Student: The target is the phosphohistidine phosphatase SixA from Oleiharenicola lentus: MRRMTIYLIRHAHAVEGDDDARRPLSDKGRRQIRAMAKFLRRSGRLKTREFWHSPLERAKNTAALLAGDMELDAKLSEVAGVEPYANPATMAAKLKSIRRSVAVVGHEPHLSALATLLILGRAEHPVLVLKKGAVAALERKDGRWALRWQVSPKEIA

The starting design is a 67-residue minibinder: DLLLDFLFRLLFKGGGKPTKKRIRFAKDVLNDYNRLKKKSGDDPNFEAKVEGMMKRQEEFSEYEDYD

Where do they meet?

Tutor: Mostly on target loops. The binder's second helix faces the target's Glu16, Asp20 and Glu83 to Tyr85, while its third runs past Tyr85, Pro88, Pro109 and Glu124 to Val129. All structures and outcomes here are computed, with each verdict coming from a prediction model's score for the interface rather than an assay. Each variant is compared with the best design so far, the parent sequence.

Student: What does tryptophan in place of the binder's Arg56 do?

Tutor: It is predicted to bind far worse. Arg56, in the third helix, hydrogen-bonds to the backbone of the target's Tyr85 and lies against Pro88 and Pro109. With tryptophan, no reliable binding mode emerges. Its rigid ring probably cannot copy arginine's slender reach and polar tip.

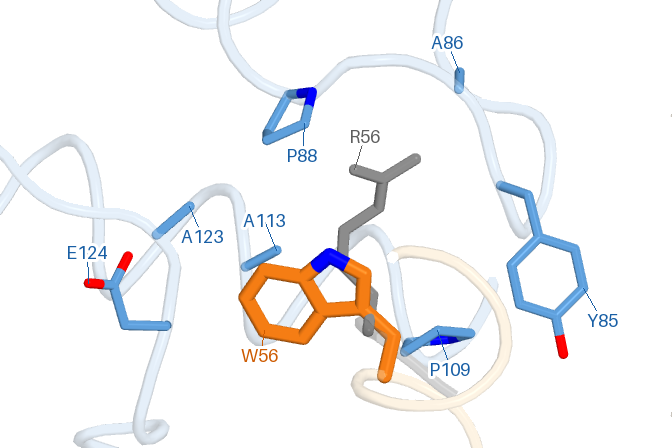
Tryptophan in place of Arg56 near Tyr85, Pro88 and Pro109, with the old side chain gray, the new orange and target residues blue. The close-ups each come from a single predicted structure, whose polar contacts are dashed; the text goes by what most predictions agree on, which may be fewer bonds.

Student: And isoleucine for Leu36, leucine for Arg56 and glycine for Asp67 together?

Tutor: Predicted binding is greatly reduced, and the binder's placement becomes uncertain. In the parent, second-helix Leu36 touches the target's Tyr85, and the terminal Asp67 pairs with its Lys131. Leucine cannot supply Arg56's hydrogen bond, but any of the three changes could contribute.

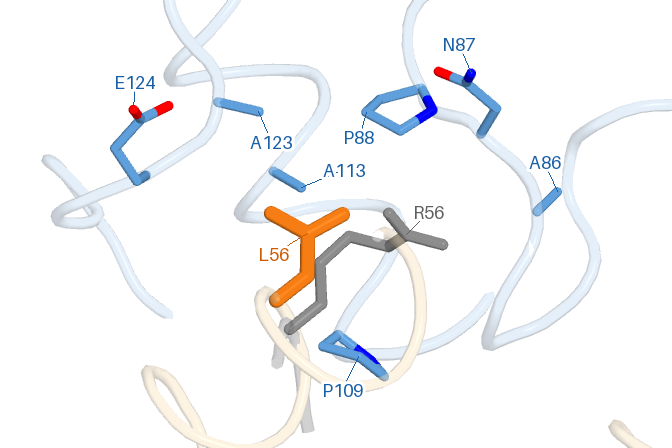
Leucine in place of Arg56 near the target's Pro88 and Pro109.

Student: What about serine in place of Asp28?

Tutor: Predicted binding is essentially unchanged, so the parent stays. Asp28, in the second helix, sits near the target's similarly negative Asp20, while serine makes no lasting contact. The binder's tail gains polar contacts and its Tyr63 leaves the target's Pro126, with no net benefit.

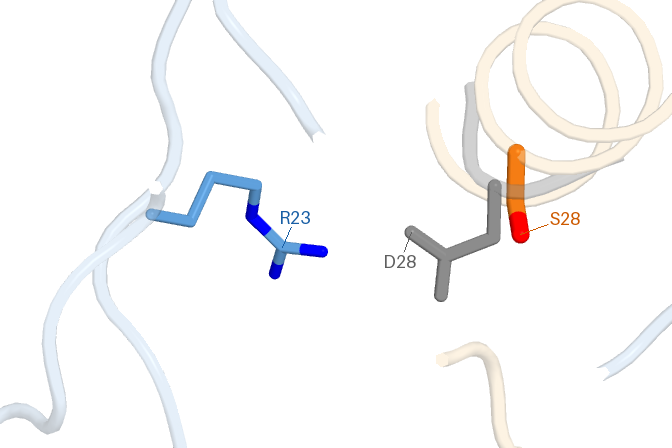
Serine in place of Asp28 near the target's Arg23.

Student: Isoleucine in place of Glu64?

Tutor: That is far superior by the score and becomes the parent sequence. Neither side chain at this third-helix position keeps contact with the target, so the effect is presumably indirect. Elsewhere, the binder's Arg24 and Arg35 gain salt bridges to Asp20, and its Asp32 moves away from that negative charge, though its Lys39 loses a bridge to Glu83.

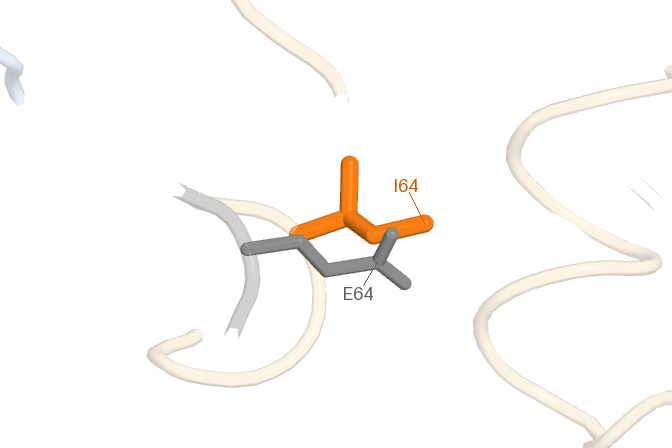
Isoleucine in place of Glu64, with no target residue close enough to draw.

Student: How does lysine in place of Arg24 fare?

Tutor: It is expected to reduce affinity sharply. From the second helix, Arg24 bridges the target's Glu16 and Asp20, and the variant has no dependable docking position. Lysine keeps the charge, but may lack the broad tip needed to span two carboxylates.

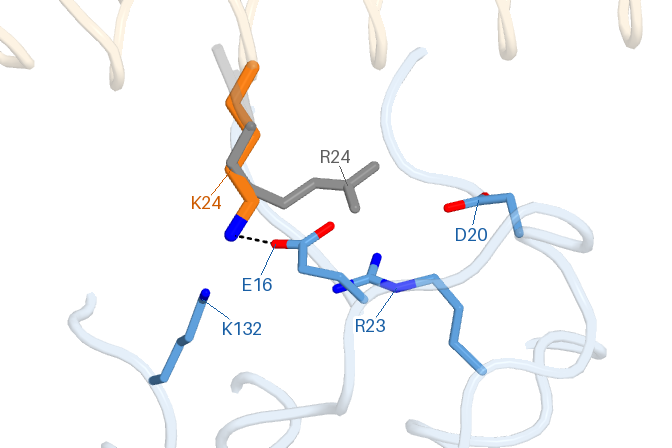
Lysine in place of Arg24 near the target's Glu16, Asp20 and Arg23.

Student: And leucine in place of Lys55?

Tutor: The change is predicted to be very harmful, leaving the complex poorly defined. Lys55, in the third helix, only grazes the target's Glu124. A positive charge may suit that acidic neighbor, but so slight a contact hardly explains the size of the loss.

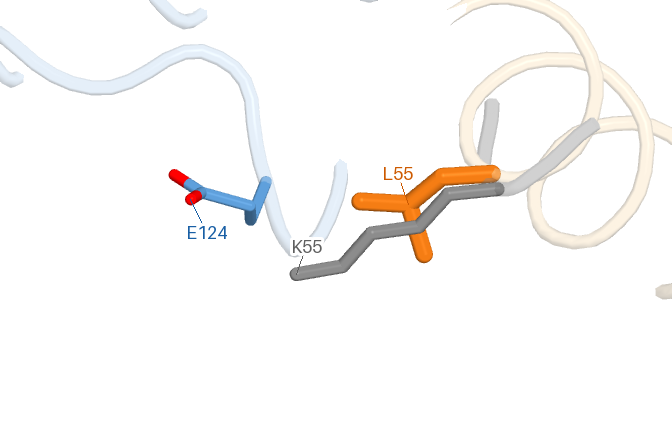
Leucine in place of Lys55, overlaid on the parent's pose near the target's Glu124.

Student: Suppose methionine replaces Leu36, and leucines replace Gln57 and Glu59.

Tutor: The variant is inferior by the score. Positions 36 and 57 let go of the target's Tyr85 and Pro109. In the third helix, Glu59 hydrogen-bonds to the backbone of the target's His125; leucine cannot, and rests against Ala123 and Glu124. The binder shifts, bringing its Phe25 and Asp28 onto Tyr85 and breaking its Asn31 bond to Asp20. No single change can be blamed.

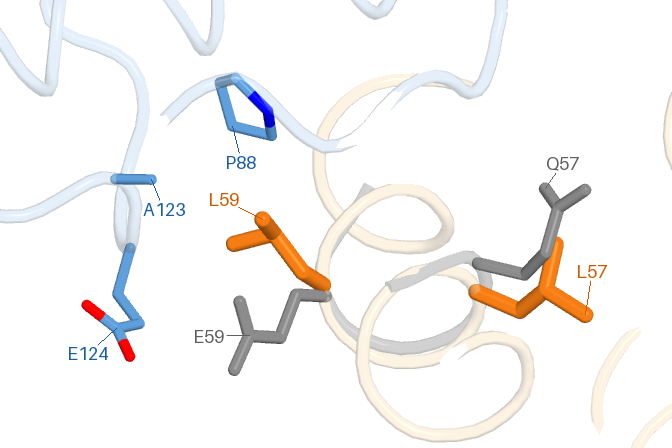
Leucines in place of Glu59 and Gln57 near the target's Pro88, Ala123 and Glu124, with the parent overlaid on the new pose.

Student: What about histidine in place of Glu59, alone?

Tutor: It is predicted to bind much worse, with no convincing arrangement on the target. Glutamate lies along the target's Glu124 and bonds to the His125 backbone, a geometry that a shorter, ring-shaped side chain probably cannot match.

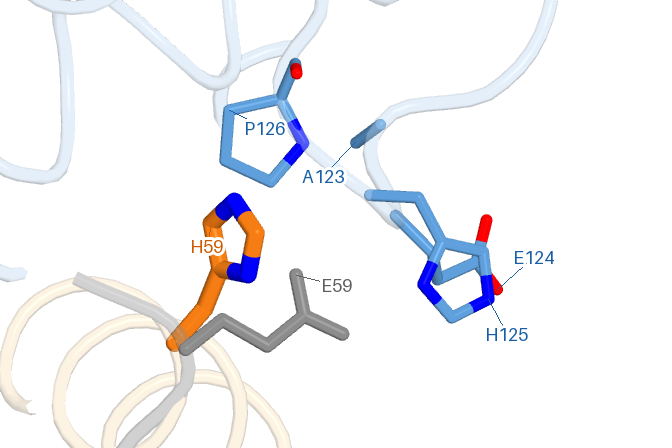
Histidine in place of Glu59, overlaid on the parent's pose near the target's Glu124 and His125.

Student: Phenylalanine in place of Met53?

Tutor: Predicted binding is improved, and the change joins Ile64 in the parent sequence. Both side chains reach from the third helix to the target's Tyr85, but an aromatic ring plausibly fits against tyrosine better than flexible methionine does. The gain comes despite the binder's Asp32 moving back toward Asp20.

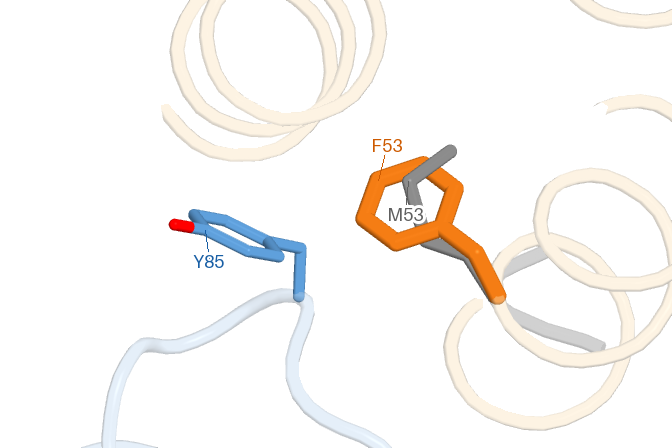
Phenylalanine in place of Met53 beside the target's Tyr85.

Student: And methionine in place of Arg56?

Tutor: This is far inferior by the score, and the binder finds no settled position. Arg56 now bonds to the backbones of the target's Tyr85 and Ala86. Methionine is long and flexible but cannot donate those bonds, which suggests that nonpolar contact with the prolines is not enough.

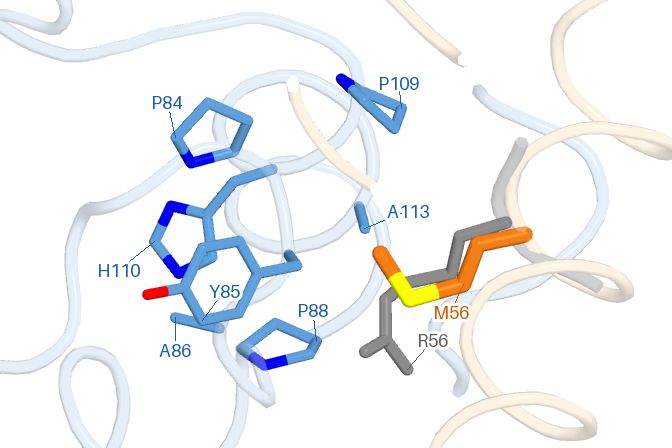
Methionine in place of Arg56 near the target's Tyr85, Ala86, Pro88 and Pro109.

Student: What if proline replaces Arg24, isoleucine Glu59 and leucine Phe60?

Tutor: Together they are expected to reduce affinity greatly, and the docking is unresolved. They remove the side chains that bond to the target's Glu16, Asp20 and His125, along with the third-helix ring covering its Glu108, Pro109 and Val129. Proline may also disturb the helix. These effects cannot be separated.

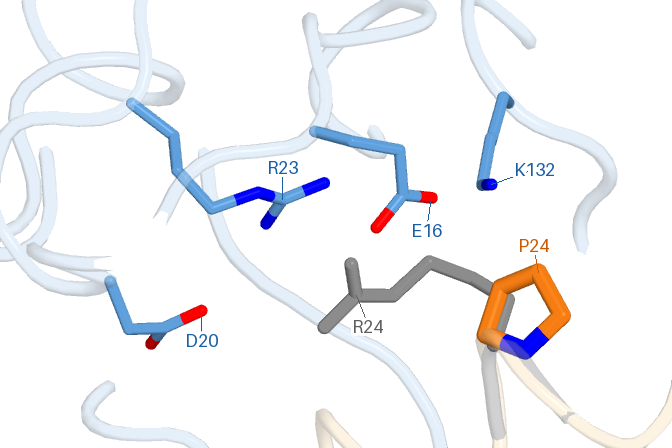
Proline in place of Arg24, overlaid on the parent's pose near the target's Glu16 and Asp20.

Student: Lysine in place of Ala48?

Tutor: Predicted binding drops steeply, with no trustworthy complex. Ala48 sits in the third helix and has no regular contact with the target, so the contacts offer no explanation.

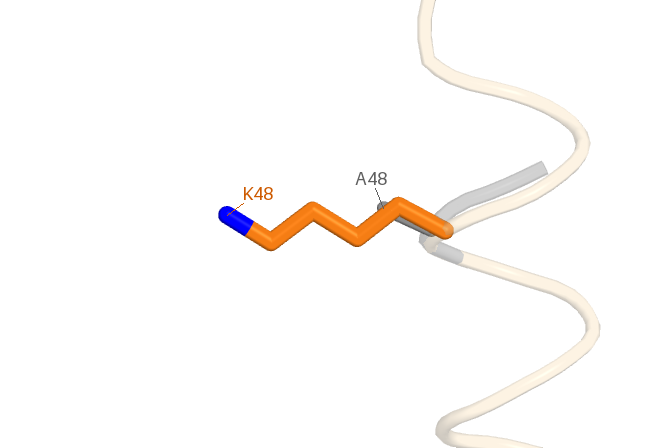
Lysine in place of Ala48, overlaid on the parent's pose, with no target residue close enough to draw.

Student: How about lysine for Arg24, aspartate for Asn31 and methionine for Phe53?

Tutor: The combination is predicted to be very harmful, and the binding mode is uncertain. Second-helix Asn31 hydrogen-bonds to the target's Asp20, which aspartate would probably repel. The other two changes each go in a direction already disfavored, so aspartate's share is unknown.

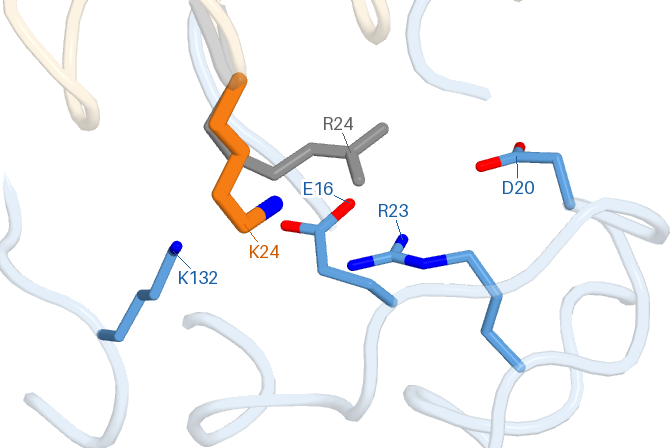
Lysine in place of Arg24, overlaid on the parent's pose near the target's Glu16, Asp20 and Arg23.

Student: And lysine for Arg24 with tryptophan for Leu36 and arginine for Glu59?

Tutor: That variant is predicted to bind far worse and cannot be placed reliably. Tryptophan might crowd the target's Tyr85, and arginine reverses the charge facing its His125 backbone. However, Lys24 alone caused a large loss in an earlier parent and could suffice here.

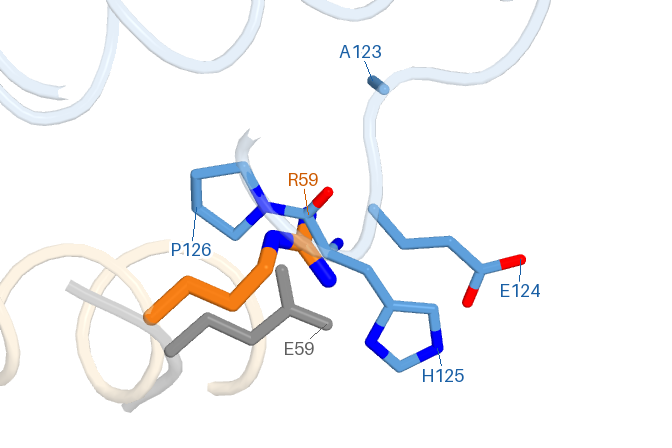
Arginine in place of Glu59, overlaid on the parent's pose near the target's Glu124, His125 and Pro126.

Student: What of isoleucines for Gln57 and Phe60, with glutamate for Asp67?

Tutor: Predicted binding is much reduced. Ile57 still touches the target's Pro109, and Glu67 keeps the salt bridge that Asp67 now makes to Arg10. Ile60 retains Glu108 and Val129 but loses Pro109, and the binder's Asn31 loses its bond to Asp20. The smaller side chain at 60 is a plausible cause, though it is not isolated.

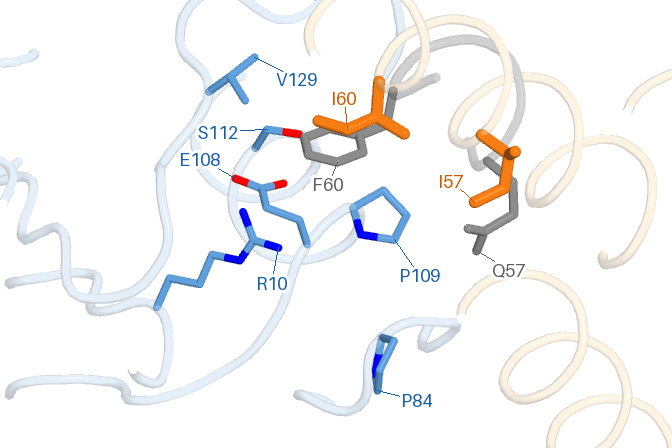
Isoleucines in place of Phe60 and Gln57 near the target's Glu108, Pro109 and Val129.

Student: Valine in place of Leu3?

Tutor: It is predicted to be harmless but no help, so the parent stays. Neither residue engages the target from this spot in the first helix.

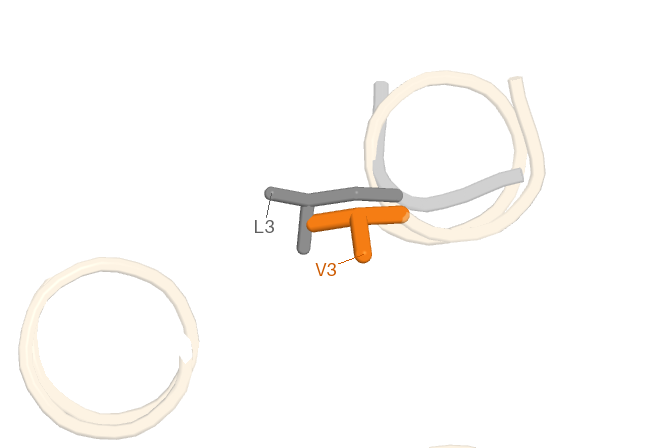
Valine in place of Leu3, with no target residue close enough to draw.

Student: And serine for Asp28, valine for Pro44 and alanine for Gln57?

Tutor: These are expected to enhance affinity, and all three are kept. Ser28 removes a negative charge near the target's Asp20, though it made no difference alone earlier. Loop position 44 stays clear of the target. Ala57 only brushes Pro109, perhaps making room for the binder's Phe53, which now also reaches Pro84 and Pro109. The binder's Lys39 regains Glu83, while its Arg24 loses both salt bridges. The credit belongs to the set.

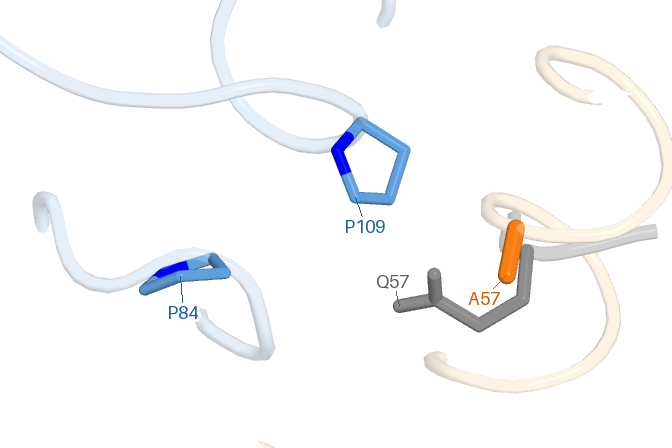
Alanine in place of Gln57 near the target's Pro84 and Pro109.

Student: Which design is best overall?

Tutor: That one, carrying Ser28, Val44, Phe53, Ala57 and Ile64. It is predicted to bind far better than the start, with a confidently modelled interface: DLLLDFLFRLLFKGGGKPTKKRIRFAKSVLNDYNRLKKKSGDDVNFEAKVEGFMKRAEEFSEYIDYD

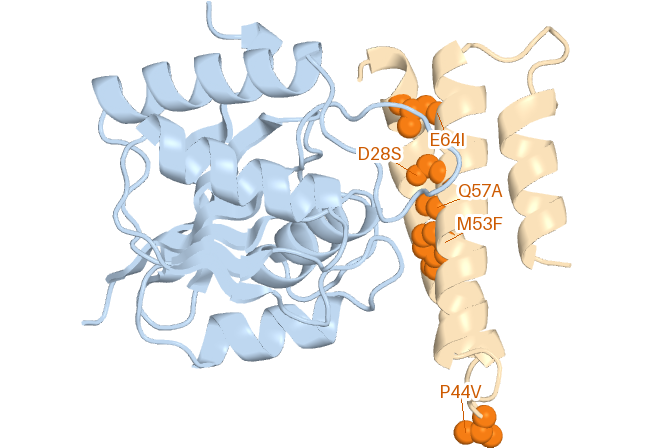
The final complex, with the target pale blue, the binder pale orange and side chains differing from the start as orange spheres.

Student: So what does this target want from a binder?

Tutor: The predictions favor aromatic rings on its nonpolar patches: the binder's Phe53 against Pro84, Tyr85 and Pro109, Phe60 across Glu108, Pro109 and Val129, and Tyr63 on Val129. Leu36 adds contact with Tyr85. They also favor hydrogen bonds to exposed target backbone, from Arg56 to Tyr85 and Ala86 and from Glu59 to His125.

Around these, complementary polar groups pair up: the binder's Asn31 and Arg35 with Asp20, Lys39 with Glu83, Lys55 with Glu124 and Asp67 with Arg10. Position 57 can be small, and isoleucine is preferred to glutamate at 64 despite making no steady contact.

The predictions argue against replacing Arg56 or Glu59, making position 55 nonpolar, putting lysine at 48 and, less certainly, shrinking Phe60. They also prefer arginine to lysine at 24, although the best design does without its salt bridges.